The target is a cyclic nucleotide-binding/CBS domain-containing protein from Rhodoferax sp.

Target sequence: MFDLPVKSVMDRNKFITVSPDHTISQAAQLMAHKHFGVVWVIDDAQLVGVLTERDVVFRVIGQGLDPHTTQVQTAMTHHPQSIGLEDAFGTALIKMHTHGVRHLPVVEQGQAIGVVSARHAMDPELDEFVSEARRREHYQTRP

Starting minibinder sequence: MATFEERLEEYLKALKRKRRENVRRVREAGGPNAQQLINAIRAVYGEMIDEVEEALEEVRRRAAQ

Structure prediction before any mutation:
Amino acid sequence: MFDLPVKSVMDRNKFITVSPDHTISQAAQLMAHKHFGVVWVIDDAQLVGVLTERDVVFRVIGQGLDPHTTQVQTAMTHHPQSIGLEDAFGTALIKMHTHGVRHLPVVEQGQAIGVVSARHAMDPELDEFVSEARRREHYQTRP
Amino acid sequence: MATFEERLEEYLKALKRKRRENVRRVREAGGPNAQQLINAIRAVYGEMIDEVEEALEEVRRRAAQ
């Protein structure tokens, strides 16, 4: 699995994009609606940044900025780390670990075409079991 | 039918087994990036294992009350 190319393990359909001039509120609404805390920032078909739910908290709300007027480009990480289609999945996993991220955009000629996740290291059946355990923990631990 | 606690124990065993198997495979294959890849595998599985262990501790705590 770690020698497989990223193109054979990536998710081609599941990533969320915004433009640099969208507001933080628009990006956050999209994160909430999609239940996914990462958006990729695309300008003229090129990947220019990444914004996370953590960035919204620490770079916007925690700094006293108004999410309804603050643009994504103000809080995003510029020139995010990326991985190529033909790179080995093991290389992607190392890159995610060394940069402290769980996702990398898969980029071809500057264009983001998919996403690879640290969870792709797991057997799909095992990943589903861990996801189910997390869901049951939230429900069964509530009074 | 397995209880939630029993399911969590099964998930935990499976995670630990897969971590060992993947580390072993990478170590046996070798290569210049083997140790870096081993470190990354341990980090991914370690995070998941910690989450399941936390859930298991909570379930056991509630069962003891």
């Amino acid at each position: 699995m770690f020698d497989l190319p990223v193109k054979s393990v990536m998710d081609r359909n599941k990533f969320i994009t915004v433009s640099p001039d969208h507001t933080i509120s628009q990006a956050a609404q999209l994160m909430a609606h999609k239940h996914f805390g990462v958006v990729w920032v695309i300008d003229d078909a090129q990947l220019v940044g990444v914004l996370t739910e953590r960035d919204v908290v620490f770079r916007v709300i925690g700094q006293g900025l108004d999410p309804h007027t603050t643009q994504v480009q103000t809080a995003m990480t510029h020139h995010p780390q990326s991985i190529g289609l033909e790179d080995a999945f093991g290389t992607a996993l190392i890159k995610m670990h060394t940069h402290g991220v769980r996702h990398l955009p898969v980029v071809e000629q500057g264009q983001a075409i998919g996403v690879v996740s640290a969870r792709h290291a797991m057997d799909p059946e095992l990943d589903e079991f861990v996801s189910e355990a997390r869901r049951r923990e939230h429900y069964q631990t509530r009074p | 039918m397995a209880t939630f606690e029993e399911r969590l124990e099964e998930y935990l065993k499976a995670l630990k087994r897969k971590r060992r198997e993947n580390v072993r495979r990478v170590r046996e294959a070798g290569g210049p990036n083997a140790q870096q890849l081993i470190n990354a595998i341990r980090a991914v599985y370690g995070e998941m294992i910690d989450e399941v262990e936390e859930a298991l501790e909570e379930v056991r705590r509630r069962a003891a009350q």

All structures and outcomes here are computed predictions, plausible but untested by experiment.

The first candidate makes the swap Q36H in the binder's second helix, where Gln36 rests against the target's Ile94. The modelled interface deteriorates, and the starting design remains the running best. Histidine still meets Ile94, but elsewhere binder Met48 leaves target Arg119 and binder Arg7 approaches the like-charged target Arg136, so the cost may be indirect.

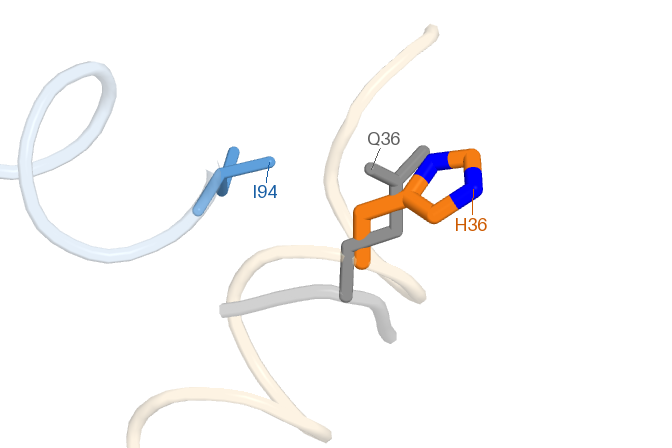
Q36H beside target Ile94, with the old side chain in gray, the new one in orange and the target in blue. Dashes in these pictures mark polar contacts in a single prediction; some don't hold up in repeat predictions, and the text doesn't count them.

A43L enlarges a second-helix alanine that only grazes the target's His97. The calculation strongly disfavors it. The binder can no longer be placed with confidence, so there are no new contacts to interpret; perhaps leucine has no room here.

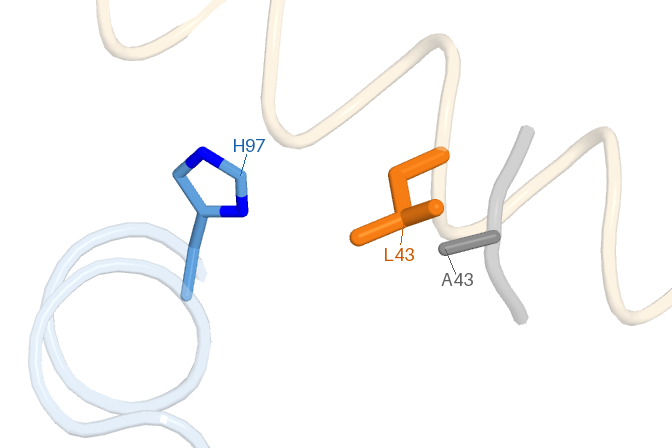
A43L with target His97.

M48F and A55L come together in the second helix, where Met48 lies against target Arg119 and Met122, and Ala55 has no consistent partner. The modelled interface improves, and both swaps enter the running best. The binder shifts its pose, with Phe48 keeping the methionine's partners and Leu55 reaching target Ala133. More buried hydrophobic surface is a likely reason, though neither swap can be credited alone.

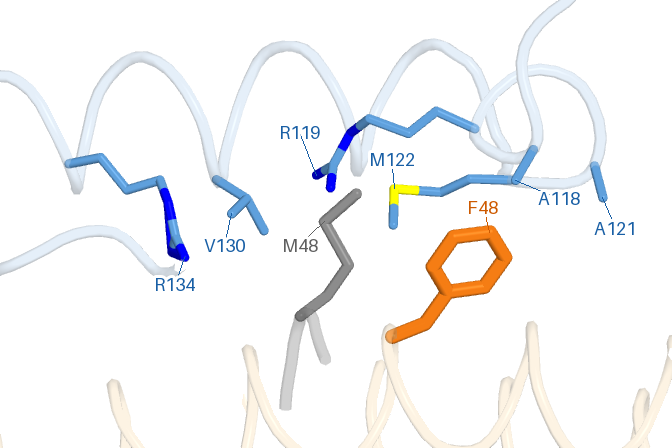
M48F among target Ala118, Arg119, Ala121, Met122, Val130 and Arg134.

I41L alters a second-helix residue that touches Phe2, in a loop at the target's N-terminus. The swap is predicted to be harmful and is dropped. Leucine touches Phe2 too, so the contacts do not explain the difference.

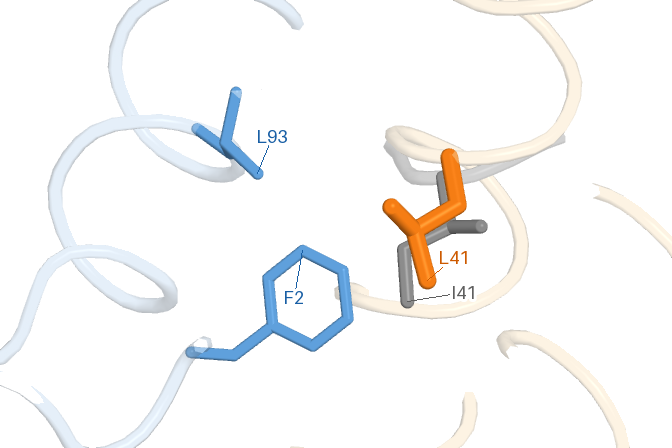
I41L with target Phe2 and Leu93.

In the first helix, E10R reverses the charge of a glutamate that makes no lasting contact with the target. The calculation is essentially indifferent, and Glu10 stays. Arginine finds no partner either, as expected for a position outside the interface.

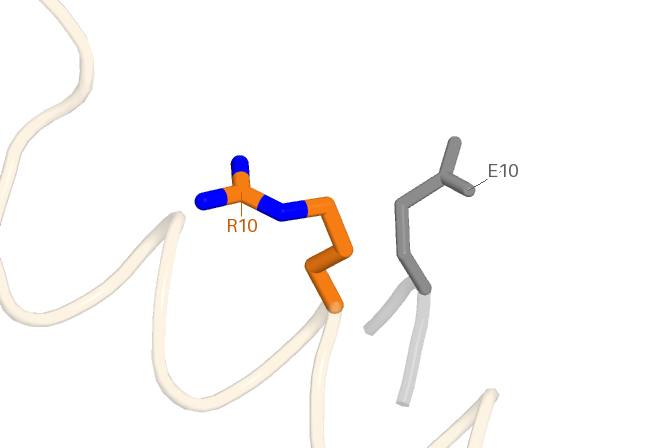
E10R, with no target residue near enough to draw.

V44F puts an aromatic ring in place of a second-helix valine that contacts target Ala118. This candidate is favored by the calculation and becomes the running best. Phe44 keeps Ala118 and extends to target Leu93, Met96 and His97, apparently filling a hollow between helices that valine cannot span. Farther away, binder Tyr11 gains a hydrogen bond to the target's Leu126 backbone and contact with its Val130, while binder Arg62 forms a salt bridge with target Glu137.

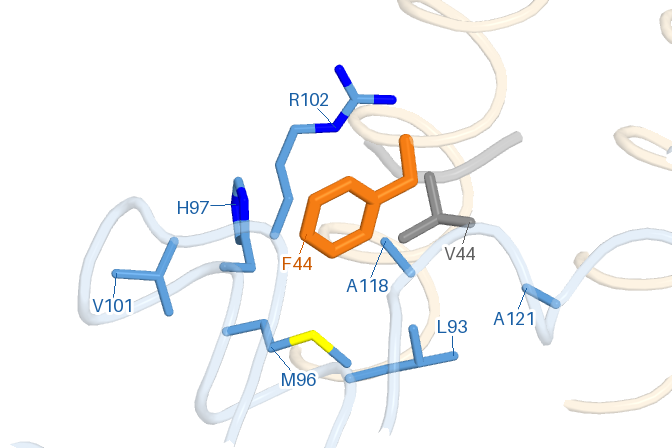
V44F among target Leu93, Met96, His97, Val101, Arg102, Ala118 and Ala121.

K18N replaces the first-helix lysine that now forms a salt bridge with target Asp123. It is predicted to be harmless but offers no clear gain, so Lys18 remains. Asparagine merely brushes target Leu126, which suggests that the salt bridge is dispensable.

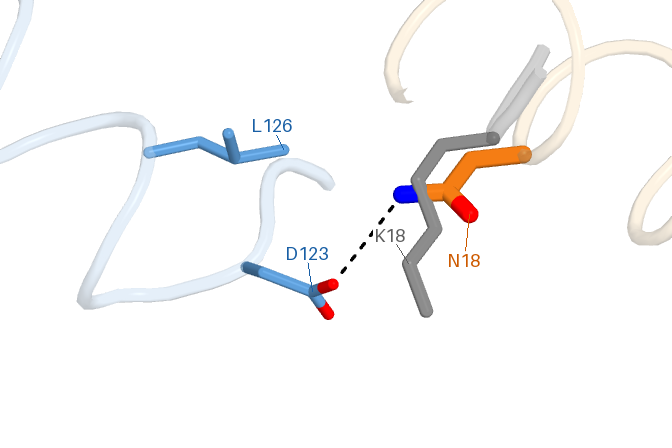
K18N with target Asp123 and Leu126.

F48Y adds a hydroxyl to the binder ring lying against target Arg119 and Met122. The modelled interface deteriorates, and Phe48 is kept. Tyrosine retains both partners and hydrogen-bonds to Arg119, but salt bridges disappear between binder Glu51 and that arginine, and between binder Lys18 and target Asp123. The hydroxyl may compete with Glu51 without repaying the cost of shedding its water.

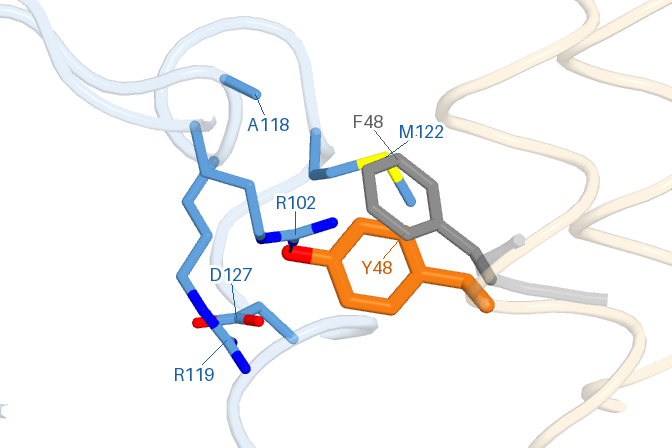
F48Y among target Arg102, Ala118, Arg119, Met122 and Asp127.

The next candidate combines L15I and Y45D. Leu15, in the first helix, skims target Met122, while Tyr45, in the second, rests on target Ala121 and hydrogen-bonds to its backbone. The pair is disfavored by the calculation, and neither is kept. Ile15 reaches target Leu126, but Asp45 has no stable partner, and binder Tyr11 and Lys18 lose interactions even as Phe4 and Phe48 gain some. Trading a ring for a short, charged side chain beside a nonpolar surface could be responsible, but the two effects cannot be separated.

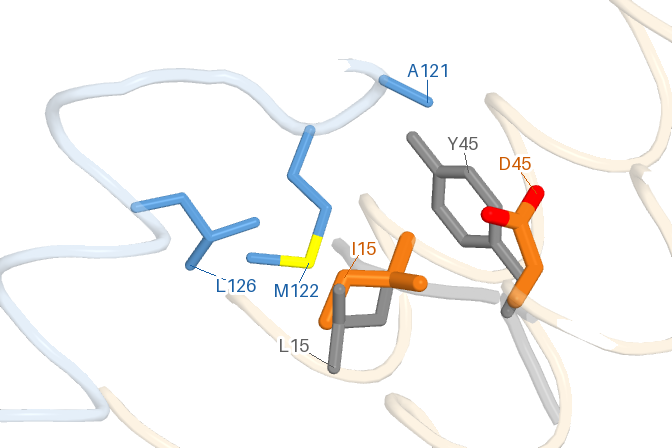
Y45D and L15I with target Ala121, Met122 and Leu126.

Y11F removes the hydroxyl from a first-helix tyrosine that contacts target Leu126, Phe129 and Val130 and hydrogen-bonds to the Leu126 backbone. The modelled interface fares about the same, and Tyr11 stays. Phenylalanine loses the bond and Val130 but still covers Leu126 and Phe129, so the ring probably does most of the work.

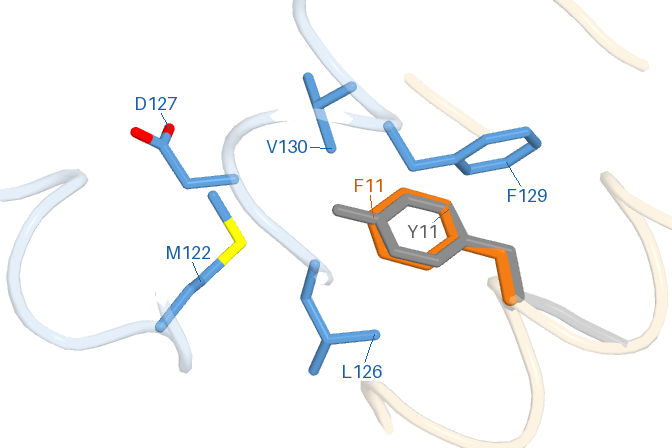
Y11F among target Met122, Leu126, Asp127, Phe129 and Val130.

Y11F then returns alongside L37T, which replaces a second-helix leucine nestled among target Phe2, Gly90, Leu93 and Ile94. This combination is predicted to be very harmful and is discarded. Phe11 keeps the tyrosine's packing partners, whereas Thr37 hardly reaches Gly90 and Ile94 and loses the others. Since Y11F alone is neutral, the likely cause is threonine, too short and polar for this hydrophobic patch.

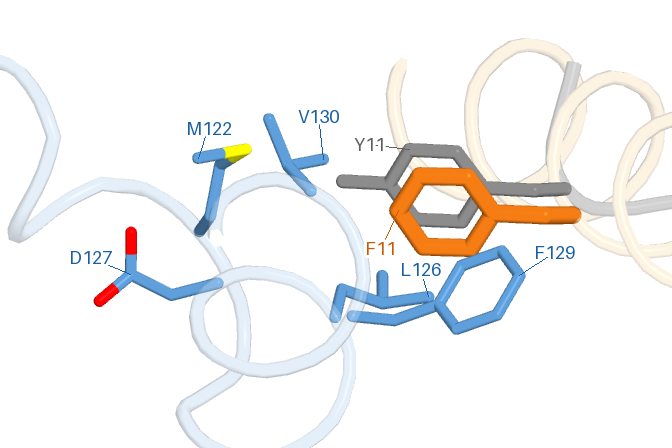
Y11F, from the candidate also carrying L37T, with target Met122, Leu126, Asp127, Phe129 and Val130.

A40I adds bulk to the second helix where Ala40 sits against target Leu93 and His97. The calculation disfavors it, leaving the running best unchanged. Isoleucine picks up target Ile94, but binder Leu37 loses that same residue and binder Phe44 loses target Met96. Despite new contacts along the first helix, the branched side chain seems to crowd its neighbors out of place.

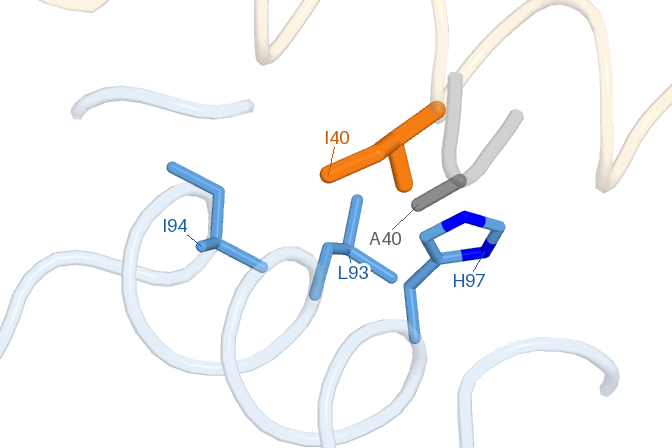
A40I with target Leu93, Ile94 and His97.

Near the end of the second helix, R62Y replaces the arginine paired with target Glu137. The swap is predicted to be harmless, though no real help, and is not adopted. Tyrosine lies against target Gln140 and Thr141 and hydrogen-bonds to the latter's backbone, perhaps making up for the lost charge pair. Binder Lys18 also loses its salt bridge.

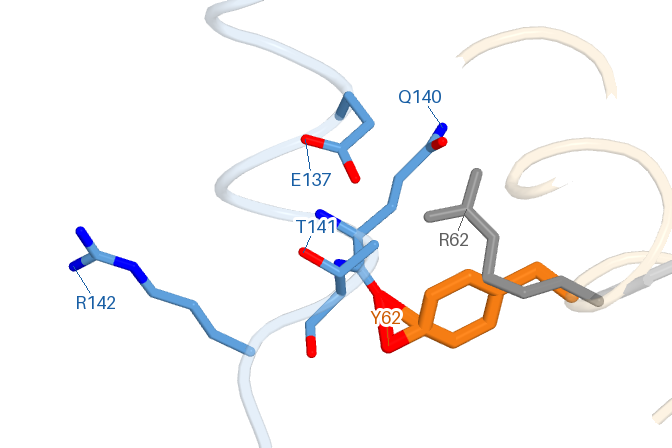
R62Y with target Glu137, Gln140, Thr141 and Arg142.

F44L substitutes an aliphatic side chain for the binder ring that touches target Leu93, Met96, His97 and Ala118. The modelled interface deteriorates sharply, so Phe44 stays. Leucine holds only Ala118, and the binder's Lys18 salt bridge is lost as well. Hydrophobicity seems insufficient here without the ring's reach.

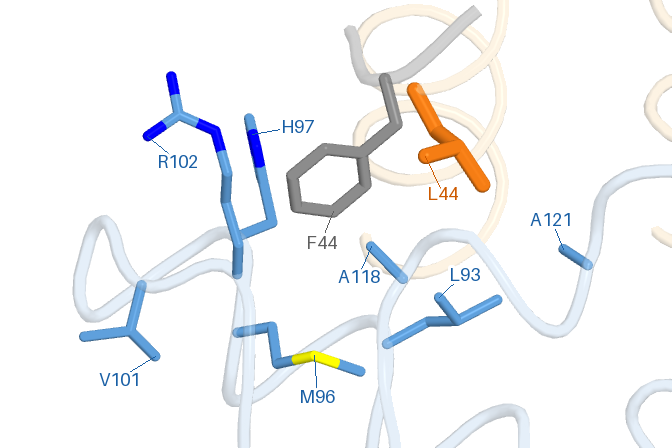
F44L among target Leu93, Met96, His97, Val101, Arg102, Ala118 and Ala121.

F4Y adds a hydroxyl early in the first helix, where Phe4 leans on target Ala133 and Arg136. It is predicted to be helpful and joins the running best. Tyr4 keeps those partners, adds target Phe129 and Glu132, and hydrogen-bonds to the Phe129 backbone. Binder Arg7 gains a salt bridge to Glu132 and binder Tyr11 a hydrogen bond to target Asp123, although the binder's Tyr11, Tyr45 and Leu55 give up other contacts. The hydroxyl plausibly anchors this end of the helix.

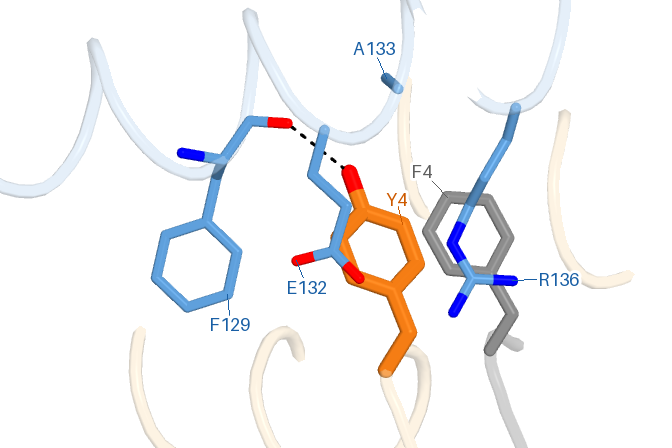
F4Y with target Phe129, Glu132, Ala133 and Arg136.

K18Q exchanges the binder lysine paired with target Asp123 for a neutral amide. This candidate is disfavored by the calculation and set aside. Glutamine only grazes target Met122, Asp123 and Leu126. The missing salt bridge is a poor explanation, since K18N loses it harmlessly in an earlier design. A likelier one is resettling: binder Leu15, Tyr45 and Leu55 gain contacts, but Tyr4 loses its hydrogen bond and its hold on target Phe129 and Glu132.

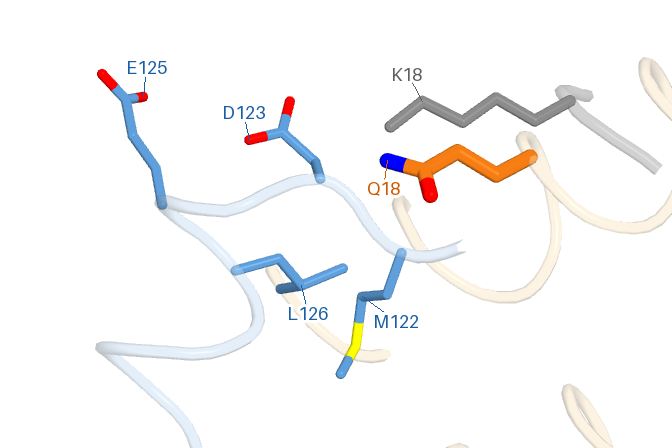
K18Q with target Met122, Asp123, Glu125 and Leu126.

F44M puts a flexible chain in place of the binder ring, now surrounded by target Leu93, Met96, His97, Arg102, Ala118 and Met122. The swap is predicted to be severely harmful and is rejected. Methionine touches target Leu93, Ala118 and Ala121 but, like valine and leucine, misses Met96 and His97. This again points to a need for a broad, flat side chain.

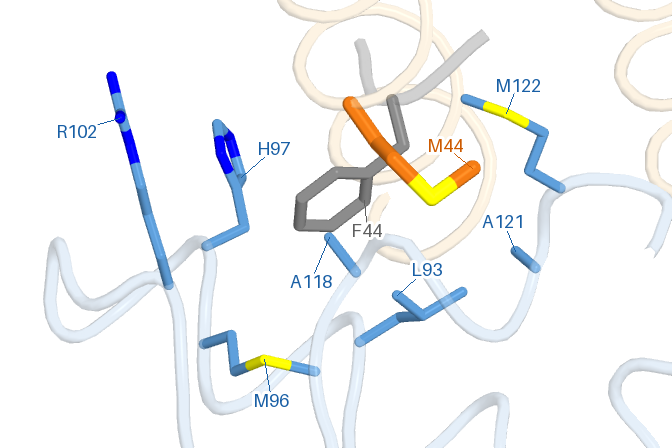
F44M among target Leu93, Met96, His97, Arg102, Ala118, Ala121 and Met122.

The best design overall carries F4Y, V44F, M48F and A55L. The calculation favors it strongly over the start and models its interface with confidence.

Final sequence: MATYEERLEEYLKALKRKRRENVRRVREAGGPNAQQLINAIRAFYGEFIDEVEELLEEVRRRAAQ

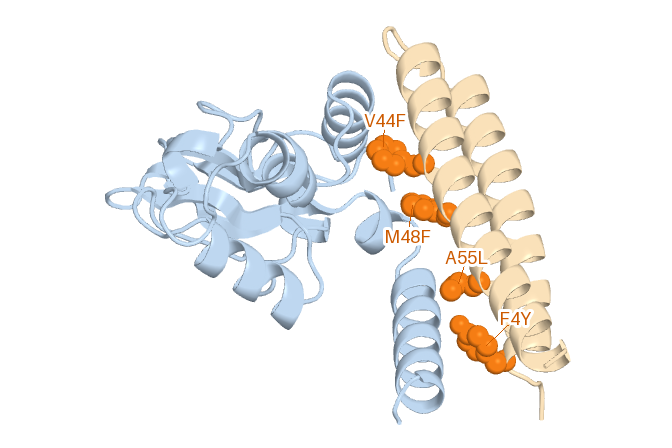
The whole final complex, with the target in pale blue, the binder in pale orange and the side chains changed by F4Y, V44F, M48F and A55L as orange spheres.

Against this target, the predictions favor a closely fitted hydrophobic face on the binder's second helix. Leu37 and Phe44 appear most important: the leucine covers target Phe2, Gly90, Leu93 and Ile94, and the ring spans from target Met96 and His97 to Ala118 and Met122. Around them, the preference is for small residues at 40 and 43, glutamine over histidine at 36, isoleucine over leucine at 41, and Phe48 together with Leu55.

On the first helix, the predictions favor aromatic rings near target Phe129, with tyrosine at 4 and either tyrosine or phenylalanine at 11. Binder Arg7, Lys18, Glu47 and Glu51 pair with target Glu132, Asp123, Arg102 and Arg119, respectively, though none of these salt bridges is shown to be essential. The calculation argues most strongly against leucine or methionine at binder position 44, bulk at 43 and probably a short polar residue at 37. It also disfavors isoleucine at 40, tyrosine at 48, glutamine at 18, and Asp45 combined with Ile15.